Researcher: The target is an SCP2 domain-containing protein from an Actinomycetota bacterium.

Target sequence: MEKMLFGTKEWLDAFMNRLNADERYRELATDYEGNIIFRCYADPGVHELLSHDLEFYFDPYHGEIRDWRILEPGETIEVEYELSGKYPVWKRVASGELALKKAVIMTHEIKVKGKVSDLVKHIAAADRIIEVLTEMRDVYLFPDE

Starting minibinder: METEEERRERERRELRRAFDEAVRRARESGDEEGRLTPELAEIFLRASSEEIARLAREIDEDDDDYELQIRVLLNILAPED

Predicted complex (target, then binder):
């Protein structure tokens, strides 16, 4: 059985489609709006996909993800929030080995940029996004697996 | 044995107390960033994200301490480099 590769368009499409089908996420994010980038810093020794920063853009709007894509290297776009970290950190977060809150609050391995006072009101929705990615773990591989 | 609702209520009270303590310390020290002790930080980490979101929504924009409370919350959740 062939699994999707983390960081590809196929993987992002599956992730966002799963999130759009998630009733719990919709409930938690009903009043949320603001574009987001998740940024995985370049790590070229791991895989060619990580030869540049890997930047996932998505547009959550009132419980629906309206748009998403992987940004081109060097591309800039204005977003409300950016969450950034190294590949090993994102791997641990996506696998459920490291809570997103712990990575932000205690270890500071995930950096948050944006209007955090508004974002914190929706931290449960952010948790649900990560939970969906963890629940999908059996259908994708990380580049160094 | 503690029910799930009783546990959640206890955690909510602990979170509120930890936040109020951080605000009090920031006010008294003149340090608007509101540093937590490791013990208080652990209370925030154990709290559910729903309770943290509720805390954030409860901060009253008309409170004399509003801006201090917001800065303390931001320092706990997304400290500056």
């Amino acid at each position: 059985m062939e699994k999707m590769l983390f960081g590809t368009k196929e993987w992002l499409d599956a992730f966002m489609n799963r999130l759009n089908a998630d009733e719990r996420y919709r409930e938690l994010a009903t009043d949320y709006e603001g574009n987001i980038i998740f940024r995985c810093y370049a790590d070229p020794g791991v895989h060619e996909l990580l030869s540049h920063d890997l930047e996932f853009y998505f547009d959550p709007y009132h419980g629906e993800i309206r748009d998403w894509r992987i940004l081109e290297p060097g591309e800039t776009i204005e977003v409300e929030y950016e969450l950034s970290g190294k590949y090993p950190v994102w791997k641990r977060v996506a696998s459920g080995e490291l809570a997103l809150k712990k990575a932000v609050i205690m270890t500071h391995e995930i950096k948050v940029k944006g209007k955090v006072s508004d974002l914190v009101k929706h931290i449960a929705a952010a948790d649900r996004i990560i939970e969906v990615l963890t629940e999908m773990r059996d259908v994708y591989l990380f580049p160094d697996e | 044995m503690e029910t799930e609702e009783e546990r959640r209520e206890r955690e909510r009270r602990e979170l509120r107390r930890a936040f109020d303590e951080a605000v009090r310390r920031a006010r008294e020290s003149g340090d608007e960033e509101g540093r937590l002790t490791p013990e208080l930080a652990e209370i925030f980490l154990r709290a559910s994200s729903e309770e943290i979101a509720r805390l954030a929504r409860e901060i009253d924009e008309d409170d004399d301490d509003y801006e201090l409370q917001i800065r303390v919350l931001l320092n706990i959740l997304a400290p500056e480099d």

Modeller: Every structure and effect on binding here is computed rather than measured, with each outcome reflecting how a predicted interface is judged.

Researcher: What happens when the binder takes L45Y and R57D together?

Modeller: The pair is predicted to impair binding, so the starting design remains the reference. Leu45, in helix 2, lies against target Lys101, Lys102, Ile105 and Met106, while Arg57, in helix 3, hydrogen-bonds to the backbone of target Lys121. The mutant has no reliable placement, and the effects of added bulk and reversed charge cannot be separated.

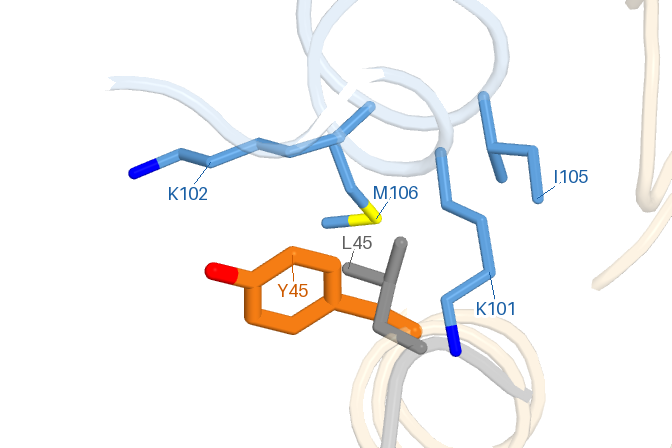
L45Y is shown with the old side chain gray, the new one orange, and target Lys101, Lys102, Ile105 and Met106 blue. In every panel, a dashed line is a polar contact in that particular model; the text goes by what most predictions agree on, which may be fewer bonds.

Researcher: What about S49D, in helix 3?

Modeller: It underperforms in silico and is dropped. Ser49 sits against target Ile123 and Ala124 and hydrogen-bonds to Asp127. The mutant's position is uncertain, but aspartate probably suffers by replacing a small hydrogen-bond donor with a negative charge beside another.

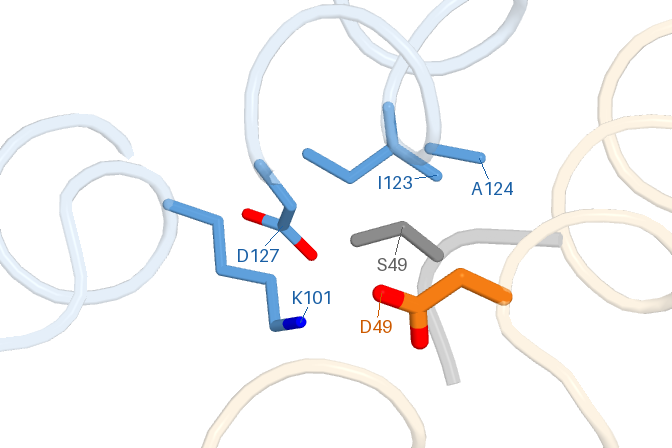
S49D is shown beside target Ile123, Ala124 and Asp127.

Researcher: And the longer acid, S49E?

Modeller: This change is also predicted to be deleterious, so serine stays. No dependable arrangement emerges, though glutamate presumably shares aspartate's inability to donate a hydrogen bond to target Asp127.

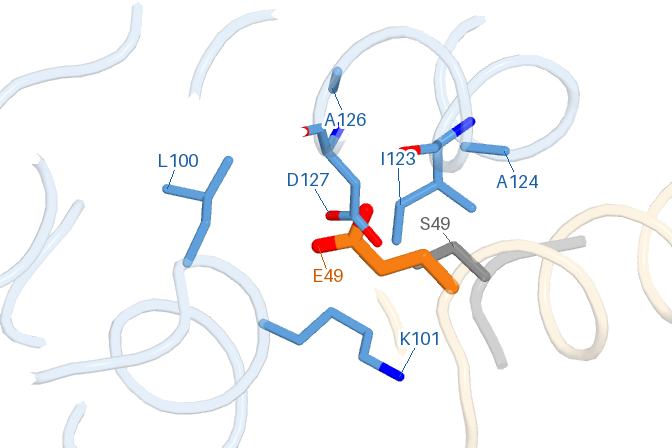
S49E is overlaid on the reference pose near target Ile123, Ala124 and Asp127.

Researcher: How do R17E and I70R fare together?

Modeller: The modelled interface improves, and this mutant becomes the reference. Position 17, in helix 1, has no lasting target contact with either side chain. In helix 4, Ile70 rests on target Ser117, whereas Arg70 only grazes it. Binder Leu77 gains target Leu119, but Leu45 and Leu77 lose target Ile105, and binder Asp81 stops packing against target Lys111. These contacts do not explain the gain, and neither change can be credited alone.

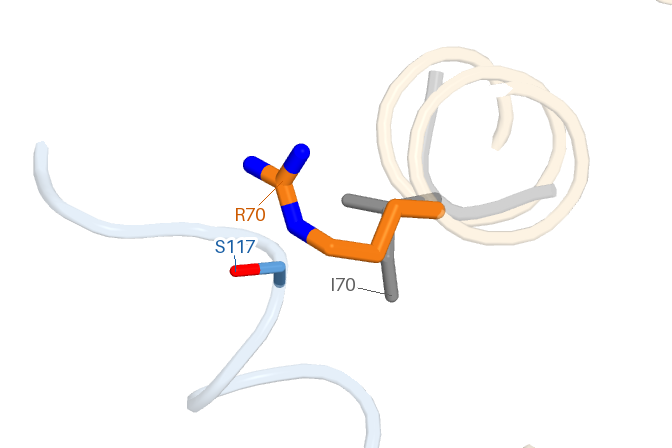
I70R is shown next to target Ser117.

Researcher: What does S49L do on that background?

Modeller: It is predicted to impair binding severely and is discarded. The binder can no longer be placed with confidence. Leucine is bulkier than serine and lacks its hydroxyl, so it probably fits poorly beside target Asp127.

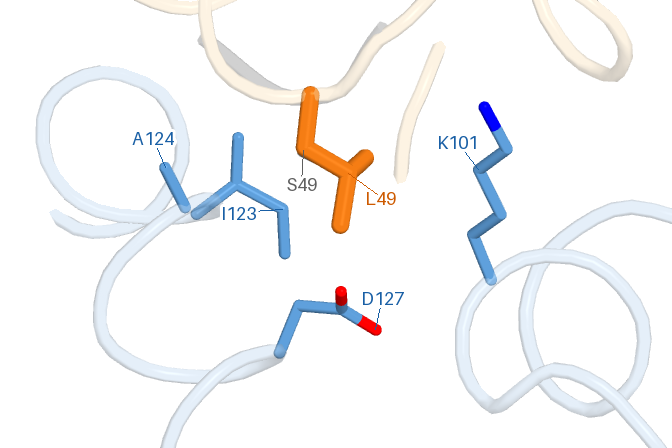
S49L is shown among target Lys101, Ile123, Ala124 and Asp127.

Researcher: Suppose F44Y is combined with S49D?

Modeller: The modelled interface deteriorates sharply, and neither change is kept. Phe44, in helix 2, hydrogen-bonds through its backbone to target Lys101, as tyrosine could in principle, but the mutant has no trustworthy pose. S49D is a suspect, although its earlier result comes from a different reference, leaving the part played by F44Y unknown.

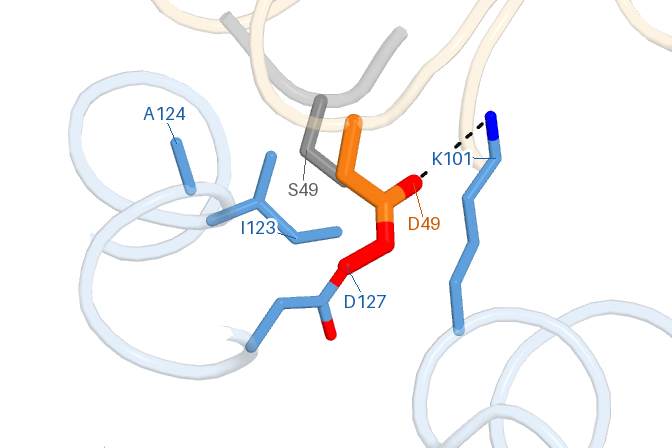
S49D is shown with target Lys101, Ile123, Ala124 and Asp127.

Researcher: How about A53T, a turn along helix 3?

Modeller: Threonine underperforms in silico, so alanine remains. Ala53 nestles against target Lys121. A beta-branched side chain might crowd that spot or suit the helix less well, but the mutant's geometry is too uncertain to tell.

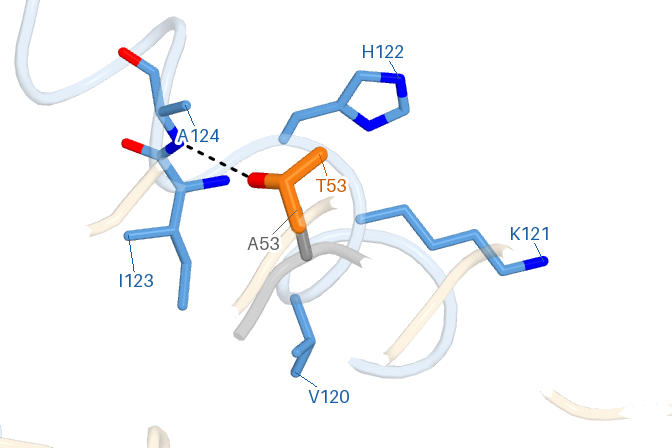
A53T is shown beside the target stretch from Val120 to Ala124.

Researcher: What is the prediction for S49A?

Modeller: It is predicted to be strongly deleterious and is set aside. Alanine removes only the hydroxyl, yet the binder loses its well-defined placement. Together with the acids and leucine, this suggests that the hydrogen bond to target Asp127 matters and that smallness alone is insufficient.

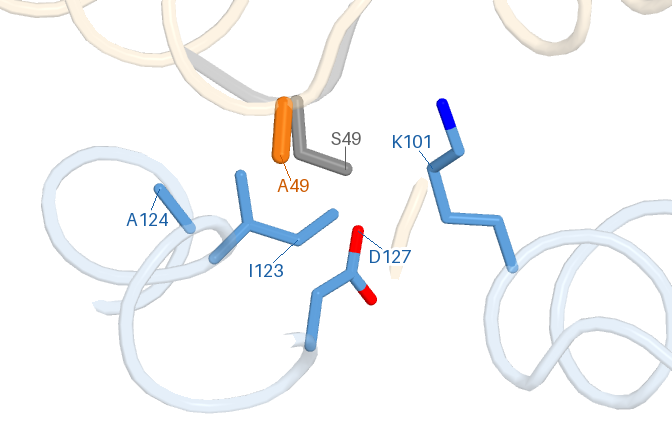
S49A is shown near target Ile123, Ala124 and Asp127.

Researcher: And R57D by itself?

Modeller: That mutant underperforms by a wide margin in silico, so arginine stays. In the current reference, Arg57 forms a salt bridge with target Asp31, lies along Lys121, and hydrogen-bonds to His122 and the Lys121 backbone. The mutant yields no reliable complex. Aspartate is probably too short for that network and would repel Asp31.

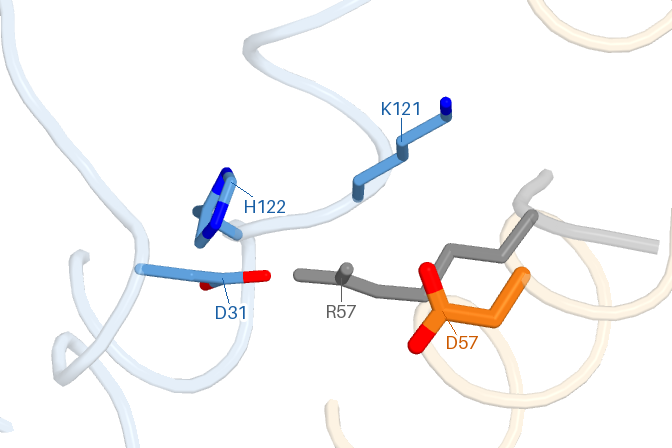
R57D is shown with target Asp31, Lys121 and His122.

Researcher: What comes of L77F, in helix 4?

Modeller: It is predicted to improve binding greatly and becomes the reference. Leu77 touches target Val104, Leu119 and Val120. Phe77 keeps Val104 and Val120, gives up Leu119, and reaches Ile105, Val116 and Ile123. The broad ring seems to fill this hydrophobic patch more completely. Elsewhere, binder Ile52 gains contact with target Lys101, and binder Leu73 with target Ser117.

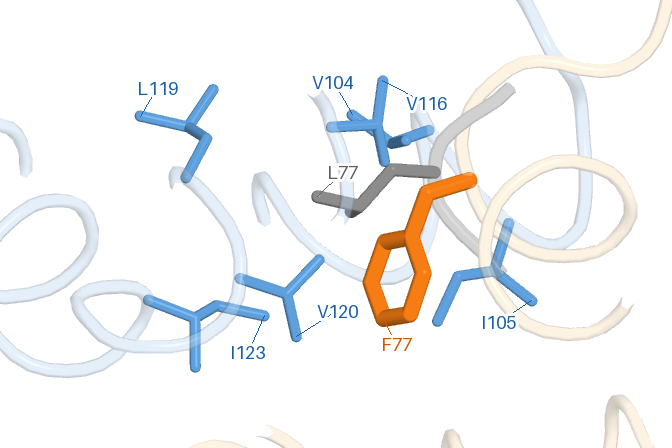
L77F is shown among target Val104, Ile105, Val116, Leu119, Val120 and Ile123.

Researcher: What if that position then takes F77V?

Modeller: The modelled interface deteriorates markedly, and Phe77 is retained. Valine touches target Val112, Leu119 and Val120, losing Val104, Ile105, Val116 and Ile123. The new contacts of binder Ile52 and Leu73 also disappear, although Leu74 gains target Ser117. The patch apparently needs volume as well as hydrophobicity.

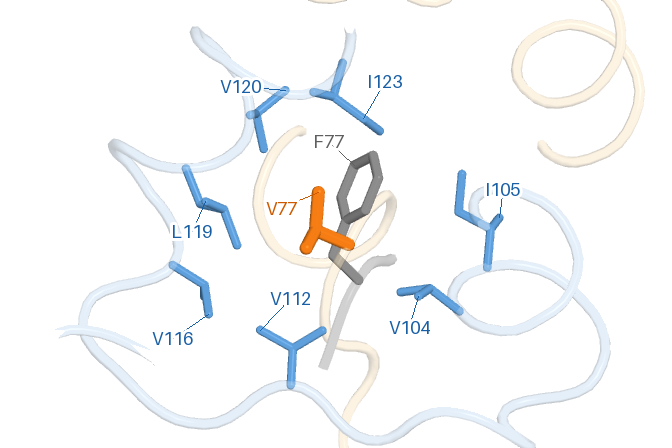
F77V is shown with target residues including Val104, Val112, Leu119 and Val120.

Researcher: How does F44L with F77K compare?

Modeller: Binding is predicted to be greatly impaired, so both are dropped. The binder has no clear position on the target. Lysine would put a charge where Phe77 meets nonpolar side chains, a plausible cause, but F44L could also disturb the backbone hydrogen bond to target Lys101.

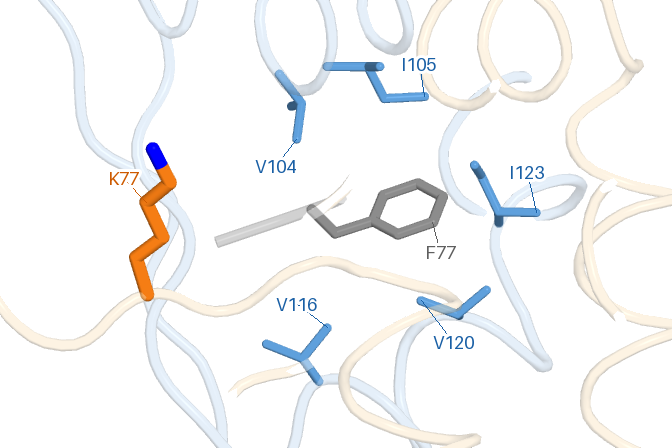
F77K is overlaid on the reference pose among target Val104, Ile105, Val116, Val120 and Ile123.

Researcher: What about L45V, in helix 2?

Modeller: It is predicted to be neutral, and the reference keeps leucine. Valine preserves the backbone hydrogen bond to target Lys101 and the contact with Lys102, trading packing against Lys101 for Ile105 and Met106. Binder Glu42 gains target Met106, while binder Phe44 and Ile52 lose their links to target Lys101. The gains and losses may simply cancel.

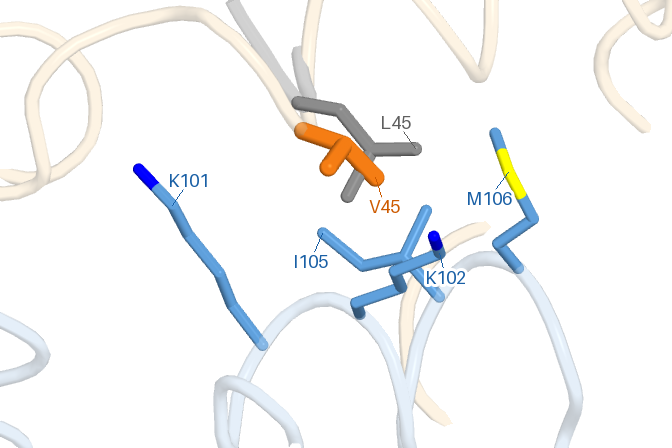
L45V is shown beside target Lys101, Lys102, Ile105 and Met106.

Researcher: And next door, F44W?

Modeller: Tryptophan underperforms in silico and is not adopted. The backbone hydrogen bond from Phe44 to target Lys101 gives way to glancing contact with Lys101 and Ile105. The larger ring may shift the backbone, though L45V loses the same bond without a net cost, so that loss is an incomplete explanation.

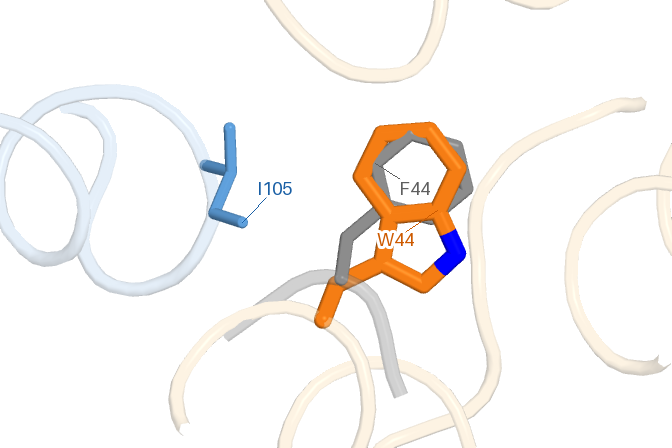
F44W is shown near target Ile105.

Researcher: What does L74V do in helix 4?

Modeller: This mutant outperforms the reference in silico and replaces it. Leu74 rests on target Val116, whereas Val74 meets both Val116 and Ser117. Binder Leu73 gains target Val120, and binder Ala78 gains target Val116. In exchange, binder Phe77 loses Val116, and Arg70 loses a hydrogen bond to Ser117 present in the previous reference. The shorter side chain may let the helix settle more snugly.

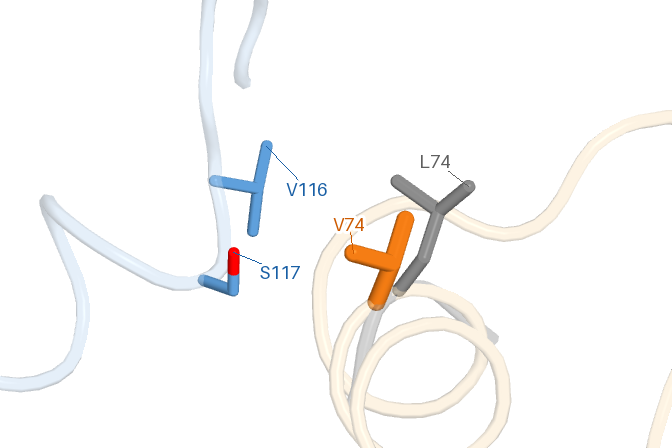
L74V is shown against target Val116 and Ser117.

Researcher: How do A41K and I43V, both in helix 2, fare?

Modeller: Predicted binding is essentially unchanged, and neither is carried forward. Ala41 only brushes target Ile105 and Met106, while Lys41 lies against both and hydrogen-bonds to His108. Binder position 43 makes no consistent contact before or after. The added contacts bring no net benefit in this pair.

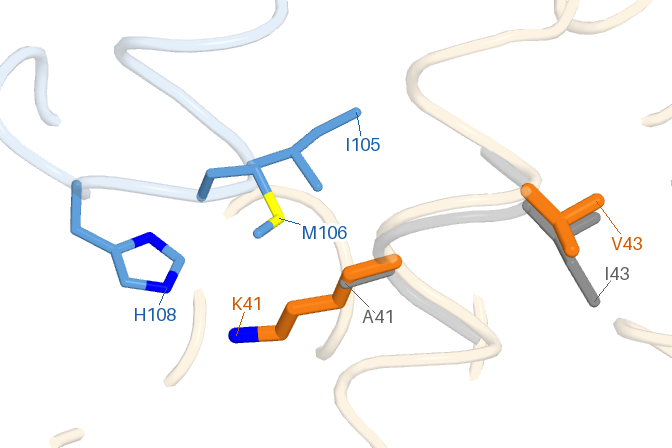
A41K and I43V are shown with target Ile105, Met106 and His108.

Researcher: What about R35P, in a binder loop?

Modeller: The modelled interface holds about level, so the reference stands. Neither arginine nor proline engages the target steadily, which probably explains the tolerance.

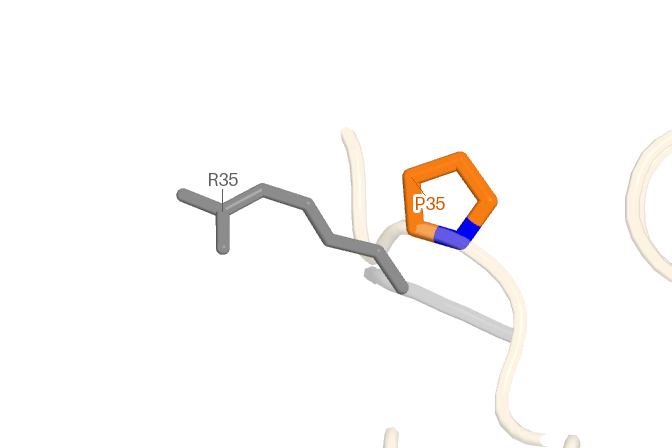
R35P is shown with no target residue near enough to draw.

Researcher: Which design comes out best overall?

Modeller: The one carrying R17E, I70R, L74V and L77F. It far outperforms the starting design in silico, and its interface is confidently predicted.

Its sequence is: METEEERRERERRELREAFDEAVRRARESGDEEGRLTPELAEIFLRASSEEIARLAREIDEDDDDYELQRRVLVNIFAPED

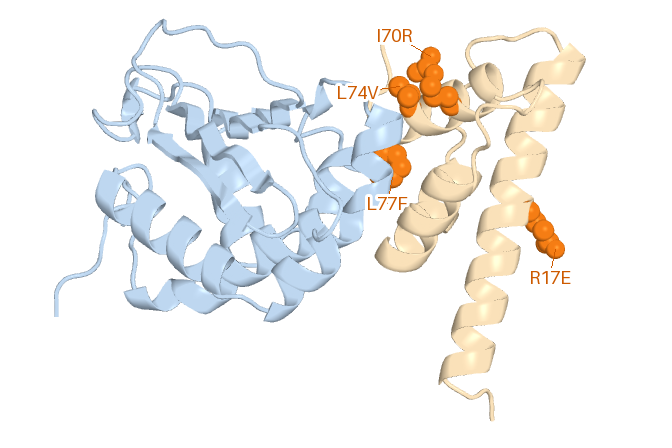
The whole final complex is shown with the target pale blue, the binder pale orange, and side chains that differ from the start as orange spheres.

Researcher: So what does this target want from a binder?

Modeller: The predictions favor a large aromatic side chain at binder position 77, against target Val104, Ile105, Val120 and Ile123, with a compact valine at 74 beside target Val116 and Ser117. In helix 3, they favor Ser49 for its hydrogen bond to target Asp127, a small Ala53, and a long, positive Arg57 reaching the backbone of target Lys121. Binder positions 44, 45 and 47 hold target Lys101 through their backbones, with phenylalanine preferred over tryptophan at 44 and either leucine or valine suiting 45.

They argue against replacing Ser49 with acidic or nonpolar residues, putting threonine at 53, reversing the charge at 57, or shrinking the side chain at 77. A charge at 77 is probably also best avoided.